# Fitting a helical minibinder to a basic protein surface

A surface crowded with arginine and lysine invites an acidic partner, but exposed salt bridges compete with water, so a binder must also fit the nonpolar patches and backbone groups between the charges. The target here, a transposase IS30-like HTH domain-containing protein from Thermoproteota, posed this problem. None of the binders was made or assayed, so all structures and outcomes are computed predictions.

Target sequence: MPSVEECLEIVEKLYSQGIPVKEIAKHCGNSMSTVYKALDRLEAMGRIRRRKGRYRRHRRLSDEELAQIRELYLSGASVYEIAKRLDRPESTIYYALKRLGLK

Starting minibinder, 82 residues: MTPLEKAQDDLIDELYVLIDLAKEGLISSAEARRKLSGFEARYEALENSTEFTQDDDAAMEEIHRLRSEFERVIERMEAAEQ

Structure prediction before any mutation:
């Protein structure tokens, strides 16, 4: 497997051209993991900027959501009901409750 | 929402909250390591999907970044235990 260091130039070149990571990986031993590590390093070096996508819904729970989880849970809502209401996975609600000291 | 998008969203959501738990000391390093290890099958399944849009690529990049952050947090926890 080529090292992350050995892939930096080819990853930088192909990524800036809009080539999908899966296709870039073919030049780095068919390892998407190596490509992602190269991208992290290139970004830290200021040599690339991350491509934009429509994954805005992939975000950390806000303080408002945490407060809502607490209020709903203390009012008797189940993890399932809270998850459904906030449109979040049950596992996310479970772990949020652990953060809040309620599980 | 496609099955791929849902699987990506779920993993991103879970990674965010687990990282916060680990940083706050509310999960042991052993449990955190077990969760990180358990993500590998889910991550591998996502990588083997045959159709990726630009949004799917961006989501995979975020998942990788979060995995790396989670592992770094776990490594710091483990180092502090030595």
């Amino acid at each position: 497997m080529p090292s992350v260091e050995e892939c930096l130039e080819i990853v930088e070149k192909l990524y800036s051209q809009g080539i999908p990571v899966k296709e870039i990986a073919k030049h780095c031993g068919n390892s998407m993991s190596t490509v992602y590590k190269a991208l992290d390093r290139l970004e830290a070096m200021g040599r690339i900027r991350r491509r934009k996508g429509r994954y805005r819904r992939h975000r950390r729970l806000s303080d408002e959501e945490l407060a809502q989880i607490r209020e709903l849970y203390l009012s008797g809502a189940s993890v399932y009901e809270i998850a459904k209401r906030l449109d979040r996975p049950e596992s996310t609600i479970y772990y949020a409750l652990k953060r809040l000291g309620l599980k | 929402m496609t099955p791929l998008e849902k699987a990506q969203d779920d993993l991103i959501d879970e990674l965010y909250v687990l990282i916060d738990l680990a940083k706050e000391g509310l999960i042991s390093s052993a449990e955190a390591r077990r969760k990180l290890s358990g993500f590998e099958a889910r991550y591998e399944a996502l990588e083997n999907s045959t159709e990726f849009t630009q949004d799917d690529d961006a989501a995979m990049e975020e998942i990788h970044r979060l995995r790396s952050e989670f592992e770094r947090v776990i490594e710091r926890m483990e180092a502090a235990e030595q």

The binder's first helix lay against target R57 to R60 and R88 to R99, while its second and third helices reached toward target K22, M32 and Y36. Each mutant was built from and compared with the working design, the best one up to that point.

## D9Y

Predicted binding was about the same with D9Y, which was not kept. The aspartate had formed a salt bridge with target R57, whereas the tyrosine leaned on target Y55. One interaction may have compensated for the other.

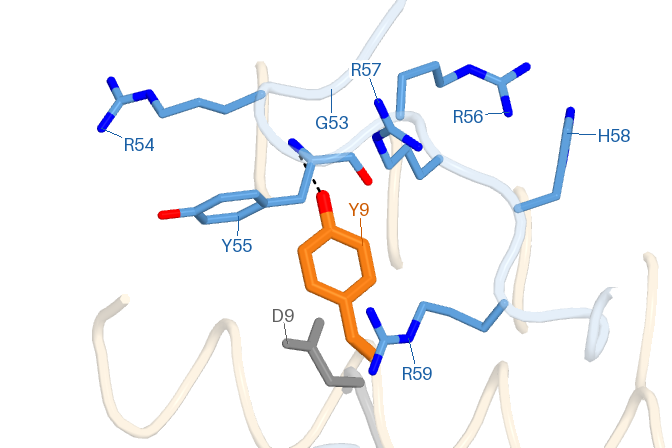
D9Y is shown near target Y55 and R57, with the old side chain gray, the new one orange and target residues blue. Here and below, any dashes link polar atoms that lie close in one sampled model; the discussion ignores those that don't recur across predictions.

## E5A and E62R

Together, E5A and E62R left computed binding level and were set aside. Neither glutamate had held a steady target contact; the alanine only grazed target R57, and the arginine found no lasting partner.

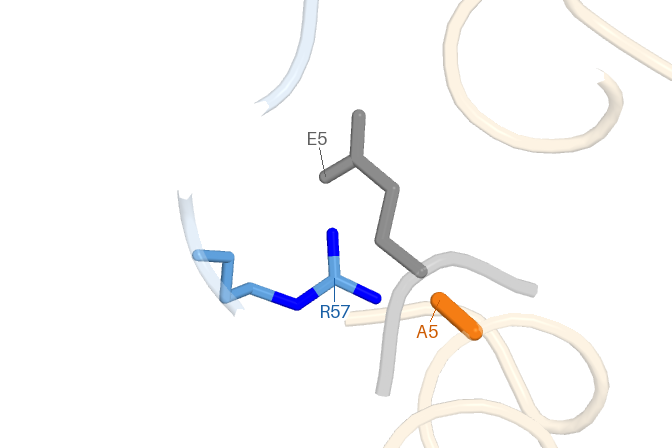
E5A is shown beside target R57.

## E47D

E47D hardly moved predicted affinity, so the glutamate stayed. Both residues touched target M32 and hydrogen-bonded to target K22 through their own backbone, a bond that needs no particular side chain.

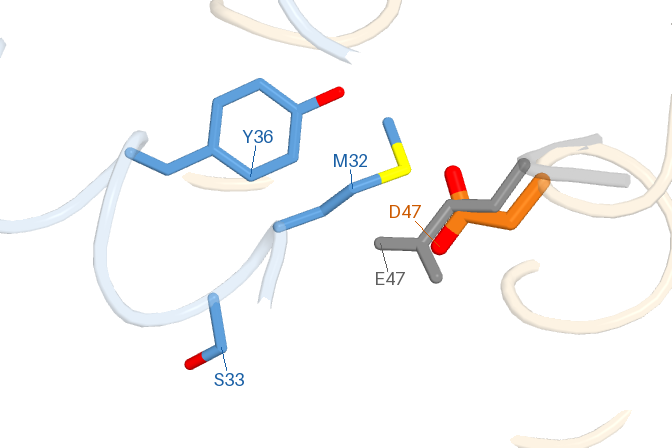
E47D appears with target M32, S33 and Y36.

## L26I and E31R

The mutant with L26I and E31R was predicted to bind about as well as the working design and did not replace it. Isoleucine preserved the binder loop's contact with target R99. The arginine gave up a salt bridge to target K98, suggesting that this pair was dispensable.

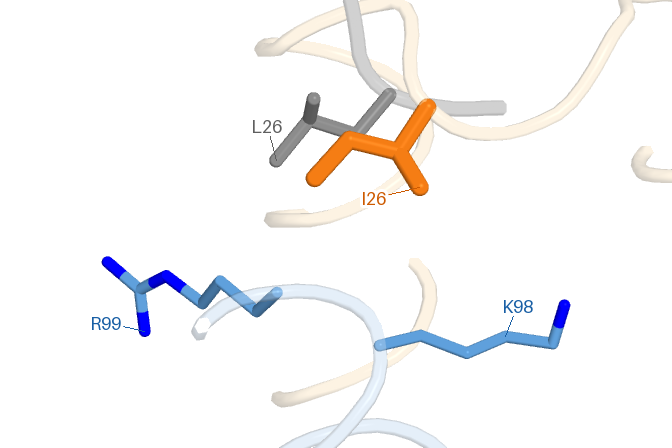
L26I is drawn with target K98 and R99.

## Y16F

Computed binding held steady with Y16F, and the tyrosine remained. Either ring rested against target R59 and R60, so the hydroxyl apparently added little.

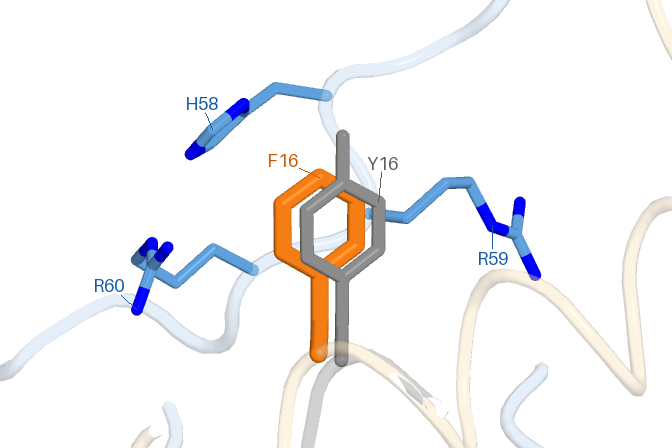
Y16F is shown with target H58, R59 and R60.

## E14M

E14M made little difference to predicted binding and was dropped. Methionine kept the contact with target Y95 and replaced a hydrogen bond to target S91 with simple packing, seemingly an even trade.

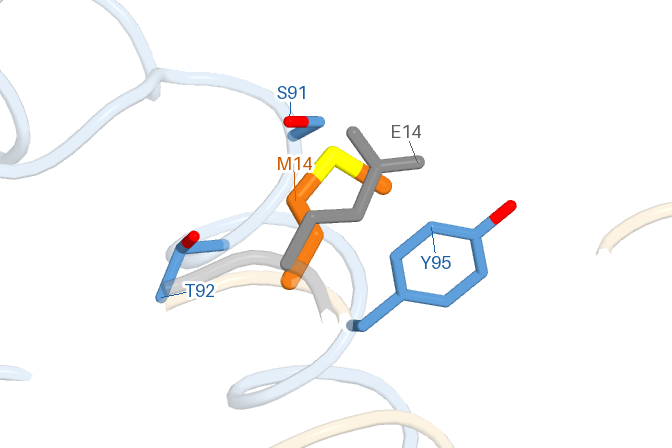
E14M appears beside target S91, T92 and Y95.

## A58G

Predicted affinity rose with A58G, which entered the working design. This third-helix alanine had only brushed target R51 and G53, and glycine was similarly peripheral, near target R54 and Y55.

The larger differences lay elsewhere. Binder D9 and I12 gained contacts with target Y55, while binder S49 and D55 lost hydrogen bonds. Removing the methyl group may have let the target loop settle differently, though the glycine's own contacts do not explain the gain.

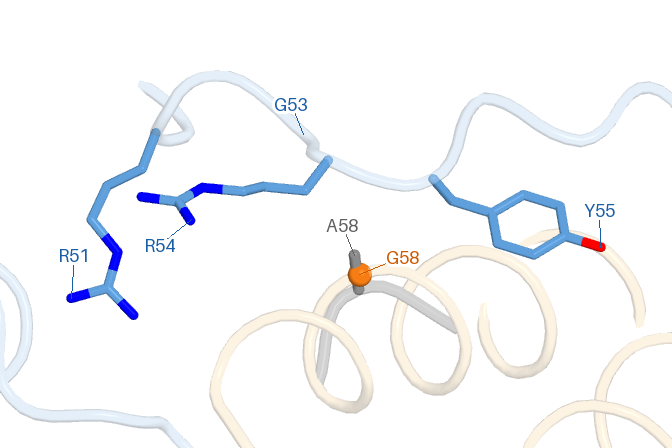
A58G is shown with target R51, G53, R54 and Y55.

## D57E

D57E was predicted to stabilize the complex and was carried forward with A58G. The third-helix aspartate had hydrogen-bonded to the backbone of target V21 and, through its own backbone, to target Y36. Glutamate kept those bonds, reached the backbone of target K22 and nestled against target P20 and V21.

Backbone NH groups are good partners for a carboxylate, but they demand precise placement. The extra methylene probably supplied the necessary reach.

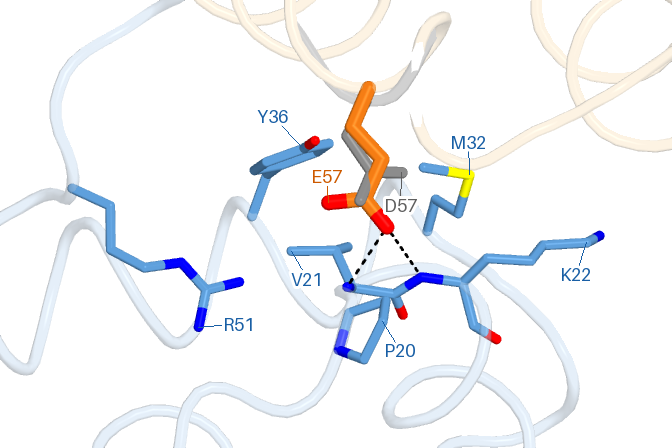
D57E is drawn among target P20, V21, K22 and Y36.

## Y16F in the G58, E57 background

In this setting, Y16F again left predicted affinity essentially unchanged and was not adopted. The ring stayed on target R60 and exchanged target R59 for H58, consistent with a minor role for the hydroxyl.

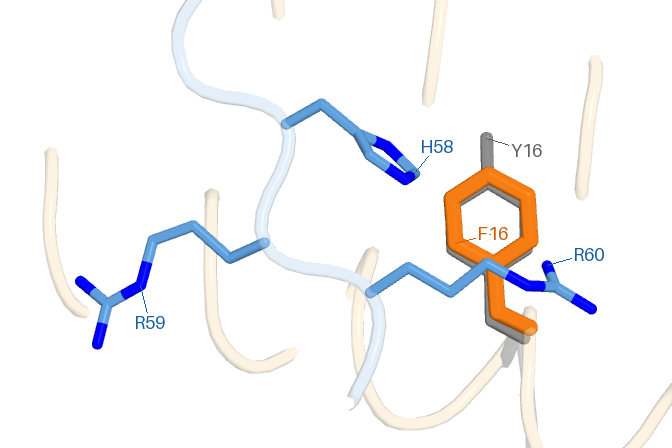
Y16F appears with target H58, R59 and R60.

## E47F

Computed binding went down with E47F, and the change was discarded. In the working design, this second-helix glutamate now made a salt bridge with target K22 and a hydrogen bond to the backbone of target M32. Phenylalanine lost both, lying against target V21, K22, A25 and M32. Binder Y43 and F52 also lost target contacts, so the ring may have disturbed its neighbors.

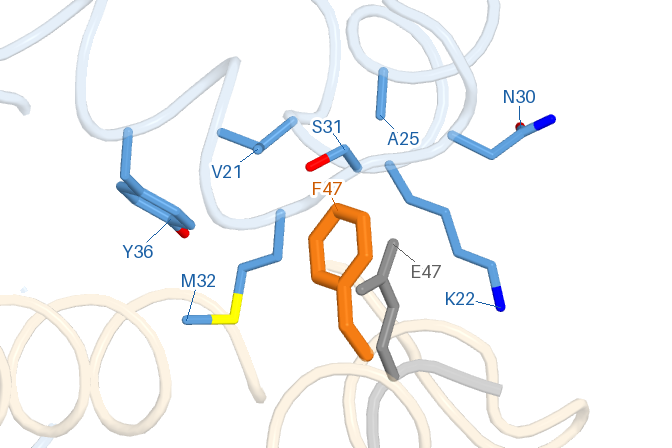
E47F is shown among target V21, K22, A25 and M32.

## E47Q

With E47Q, predicted binding stayed about level, and the working design stood. Glutamine lost the salt bridge to target K22 but hydrogen-bonded to the backbone of target N30 and M32. A negative charge therefore seemed unnecessary here.

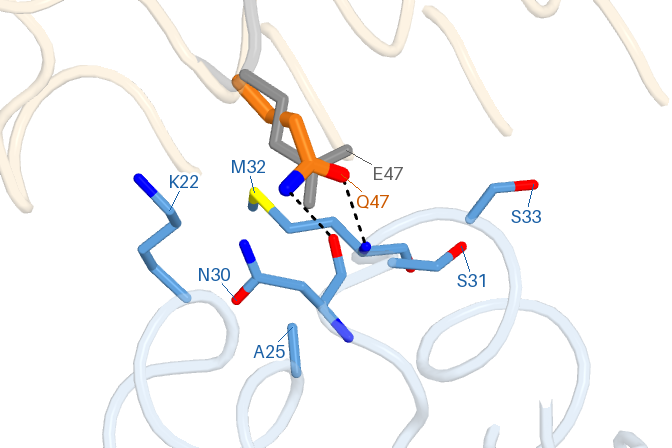
E47Q is drawn with target K22, N30 and M32.

## V17G and E47Y

The pair V17G and E47Y was predicted to boost binding, and both changes joined the working design. In the first helix, valine had sat against target T92 and Y95, whereas glycine scarcely reached Y95. Binder E14 and K35 also lost hydrogen bonds to that region. The tyrosine retained the backbone bond to target K22 and packing with target S31 and M32, but lacked the glutamate's other polar contacts.

These contacts do not explain the improvement, and neither change was tried alone. Given the E47F result, it would be unsafe to conclude that any aromatic ring suited position 47.

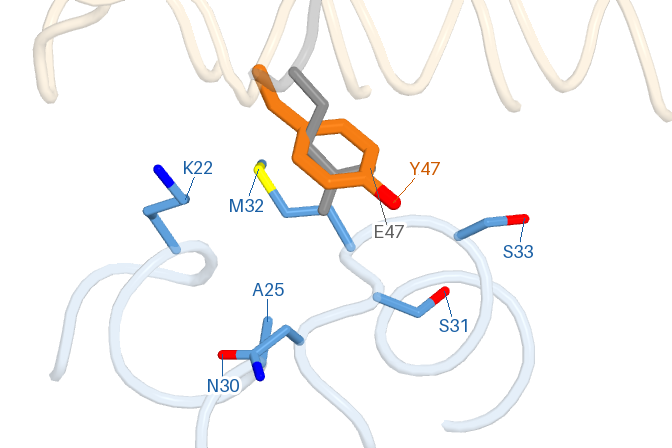
E47Y appears with target K22, S31 and M32.

## Y43A

Predicted binding was far weaker with Y43A, which was rejected. The second-helix tyrosine had pressed against target S33, and alanine made no steady contact. That seems a small loss for so large an effect, so the ring may also have supported the surrounding binder structure.

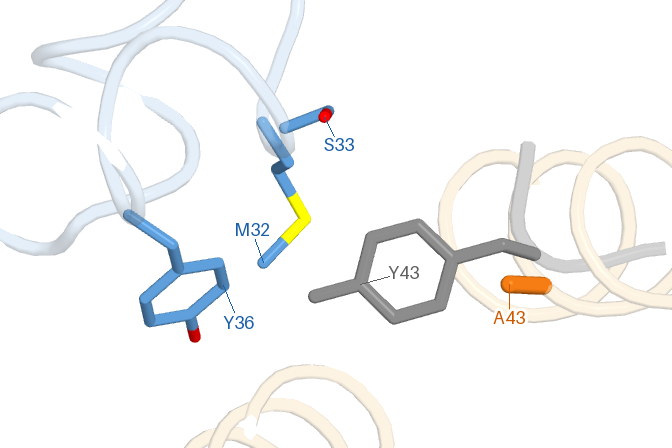
Y43A is shown near target M32, S33 and Y36.

## E57Y

Predicted affinity fell sharply with E57Y, so the glutamate was retained. Tyrosine touched target P20, V21, K22 and M32 and still bonded to the K22 backbone, but the hydrogen bonds to target V21 and Y36 disappeared. Alongside D57E, this suggested that the site preferred a carboxylate of suitable reach to added bulk.

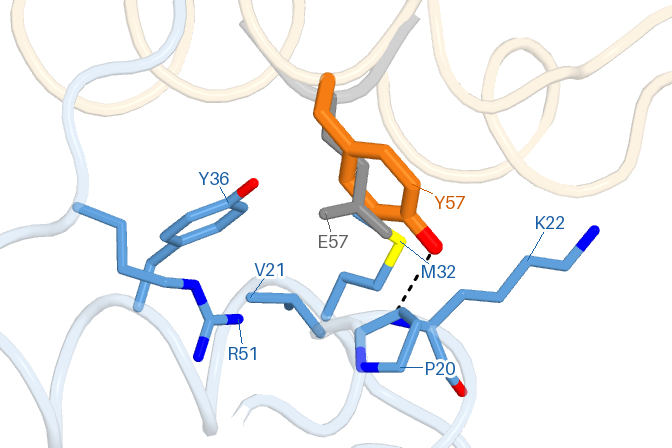
E57Y is drawn among target P20, V21, K22, M32 and Y36.

## Q8E

Q8E was predicted to destabilize the complex greatly and was not kept. A first-helix hydrogen bond to target R57 became a salt bridge, which looks attractive in isolation. Elsewhere, however, binder Y43 left target S33, and binder E57 lost its bond to the target K22 backbone. Another charge beside binder E5 and D9 may have shifted the fit of the whole interface.

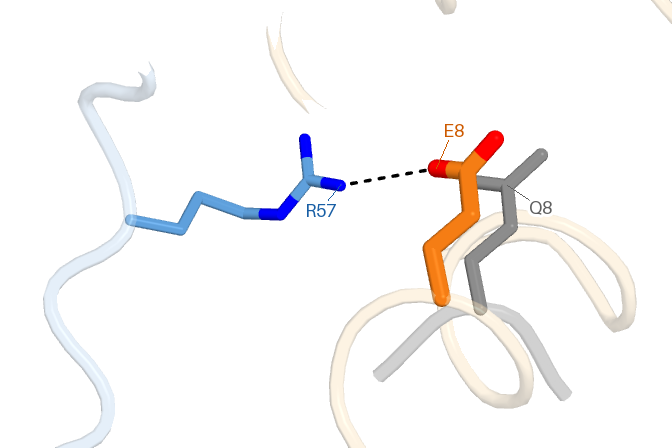
Q8E is shown beside target R57.

## E40R

Computed binding went down with E40R, and the working design stayed as it was. The second-helix glutamate had only skimmed target S33; arginine made no stable contact, and binder D9 lost its packing against target R57. Repulsion from the basic target is plausible, but the contacts do not settle the cause.

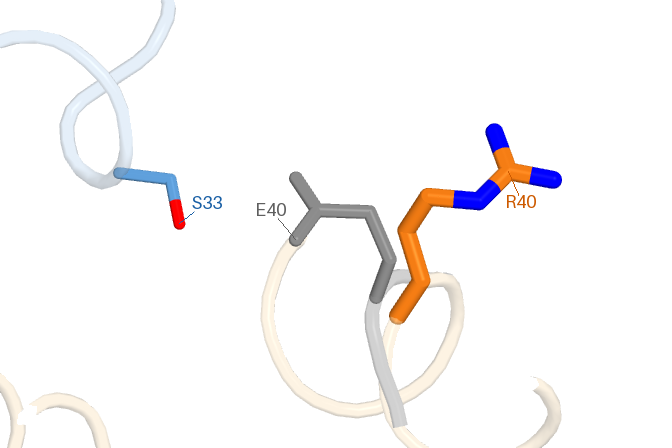
E40R appears near target S33.

## The final design: V17G, E47Y, D57E and A58G

The best design carried these four changes. Its predicted binding was far stronger than that of the starting design, and its interface was modelled with confidence.

Final sequence: MTPLEKAQDDLIDELYGLIDLAKEGLISSAEARRKLSGFEARYEALYNSTEFTQDDEGAMEEIHRLRSEFERVIERMEAAEQ

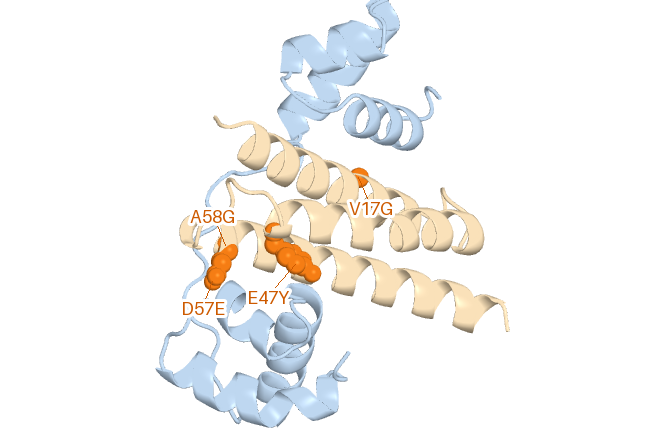
The final complex is shown with the target pale blue, the binder pale orange and side chains that differ from the start as orange spheres.

## What this target wants from a binder

The predictions most clearly favored glutamate at binder position 57, reaching the backbone of target V21 and K22, and tyrosine over alanine at 43, against target S33. They also favored neutral glutamine at 8 and glycine at 58. Glycine at 17 and tyrosine at 47 were favored as a pair, while position 16 accepted either tyrosine or phenylalanine against target R60.

In the final model, binder D9, D13, D20, E24 and E61 paired with target arginines, binder L18 and L21 covered target Y95, and binder F52 and M60 met target M32. Most of these positions were never varied, so their importance remained an inference.

The predictions argued against trimming position 43 to alanine, placing tyrosine at 57 or phenylalanine at 47, and introducing glutamate at 8 or arginine at 40. Overall, they favored well-placed hydrogen bonds and preserved packing over simply adding salt bridges to this basic surface.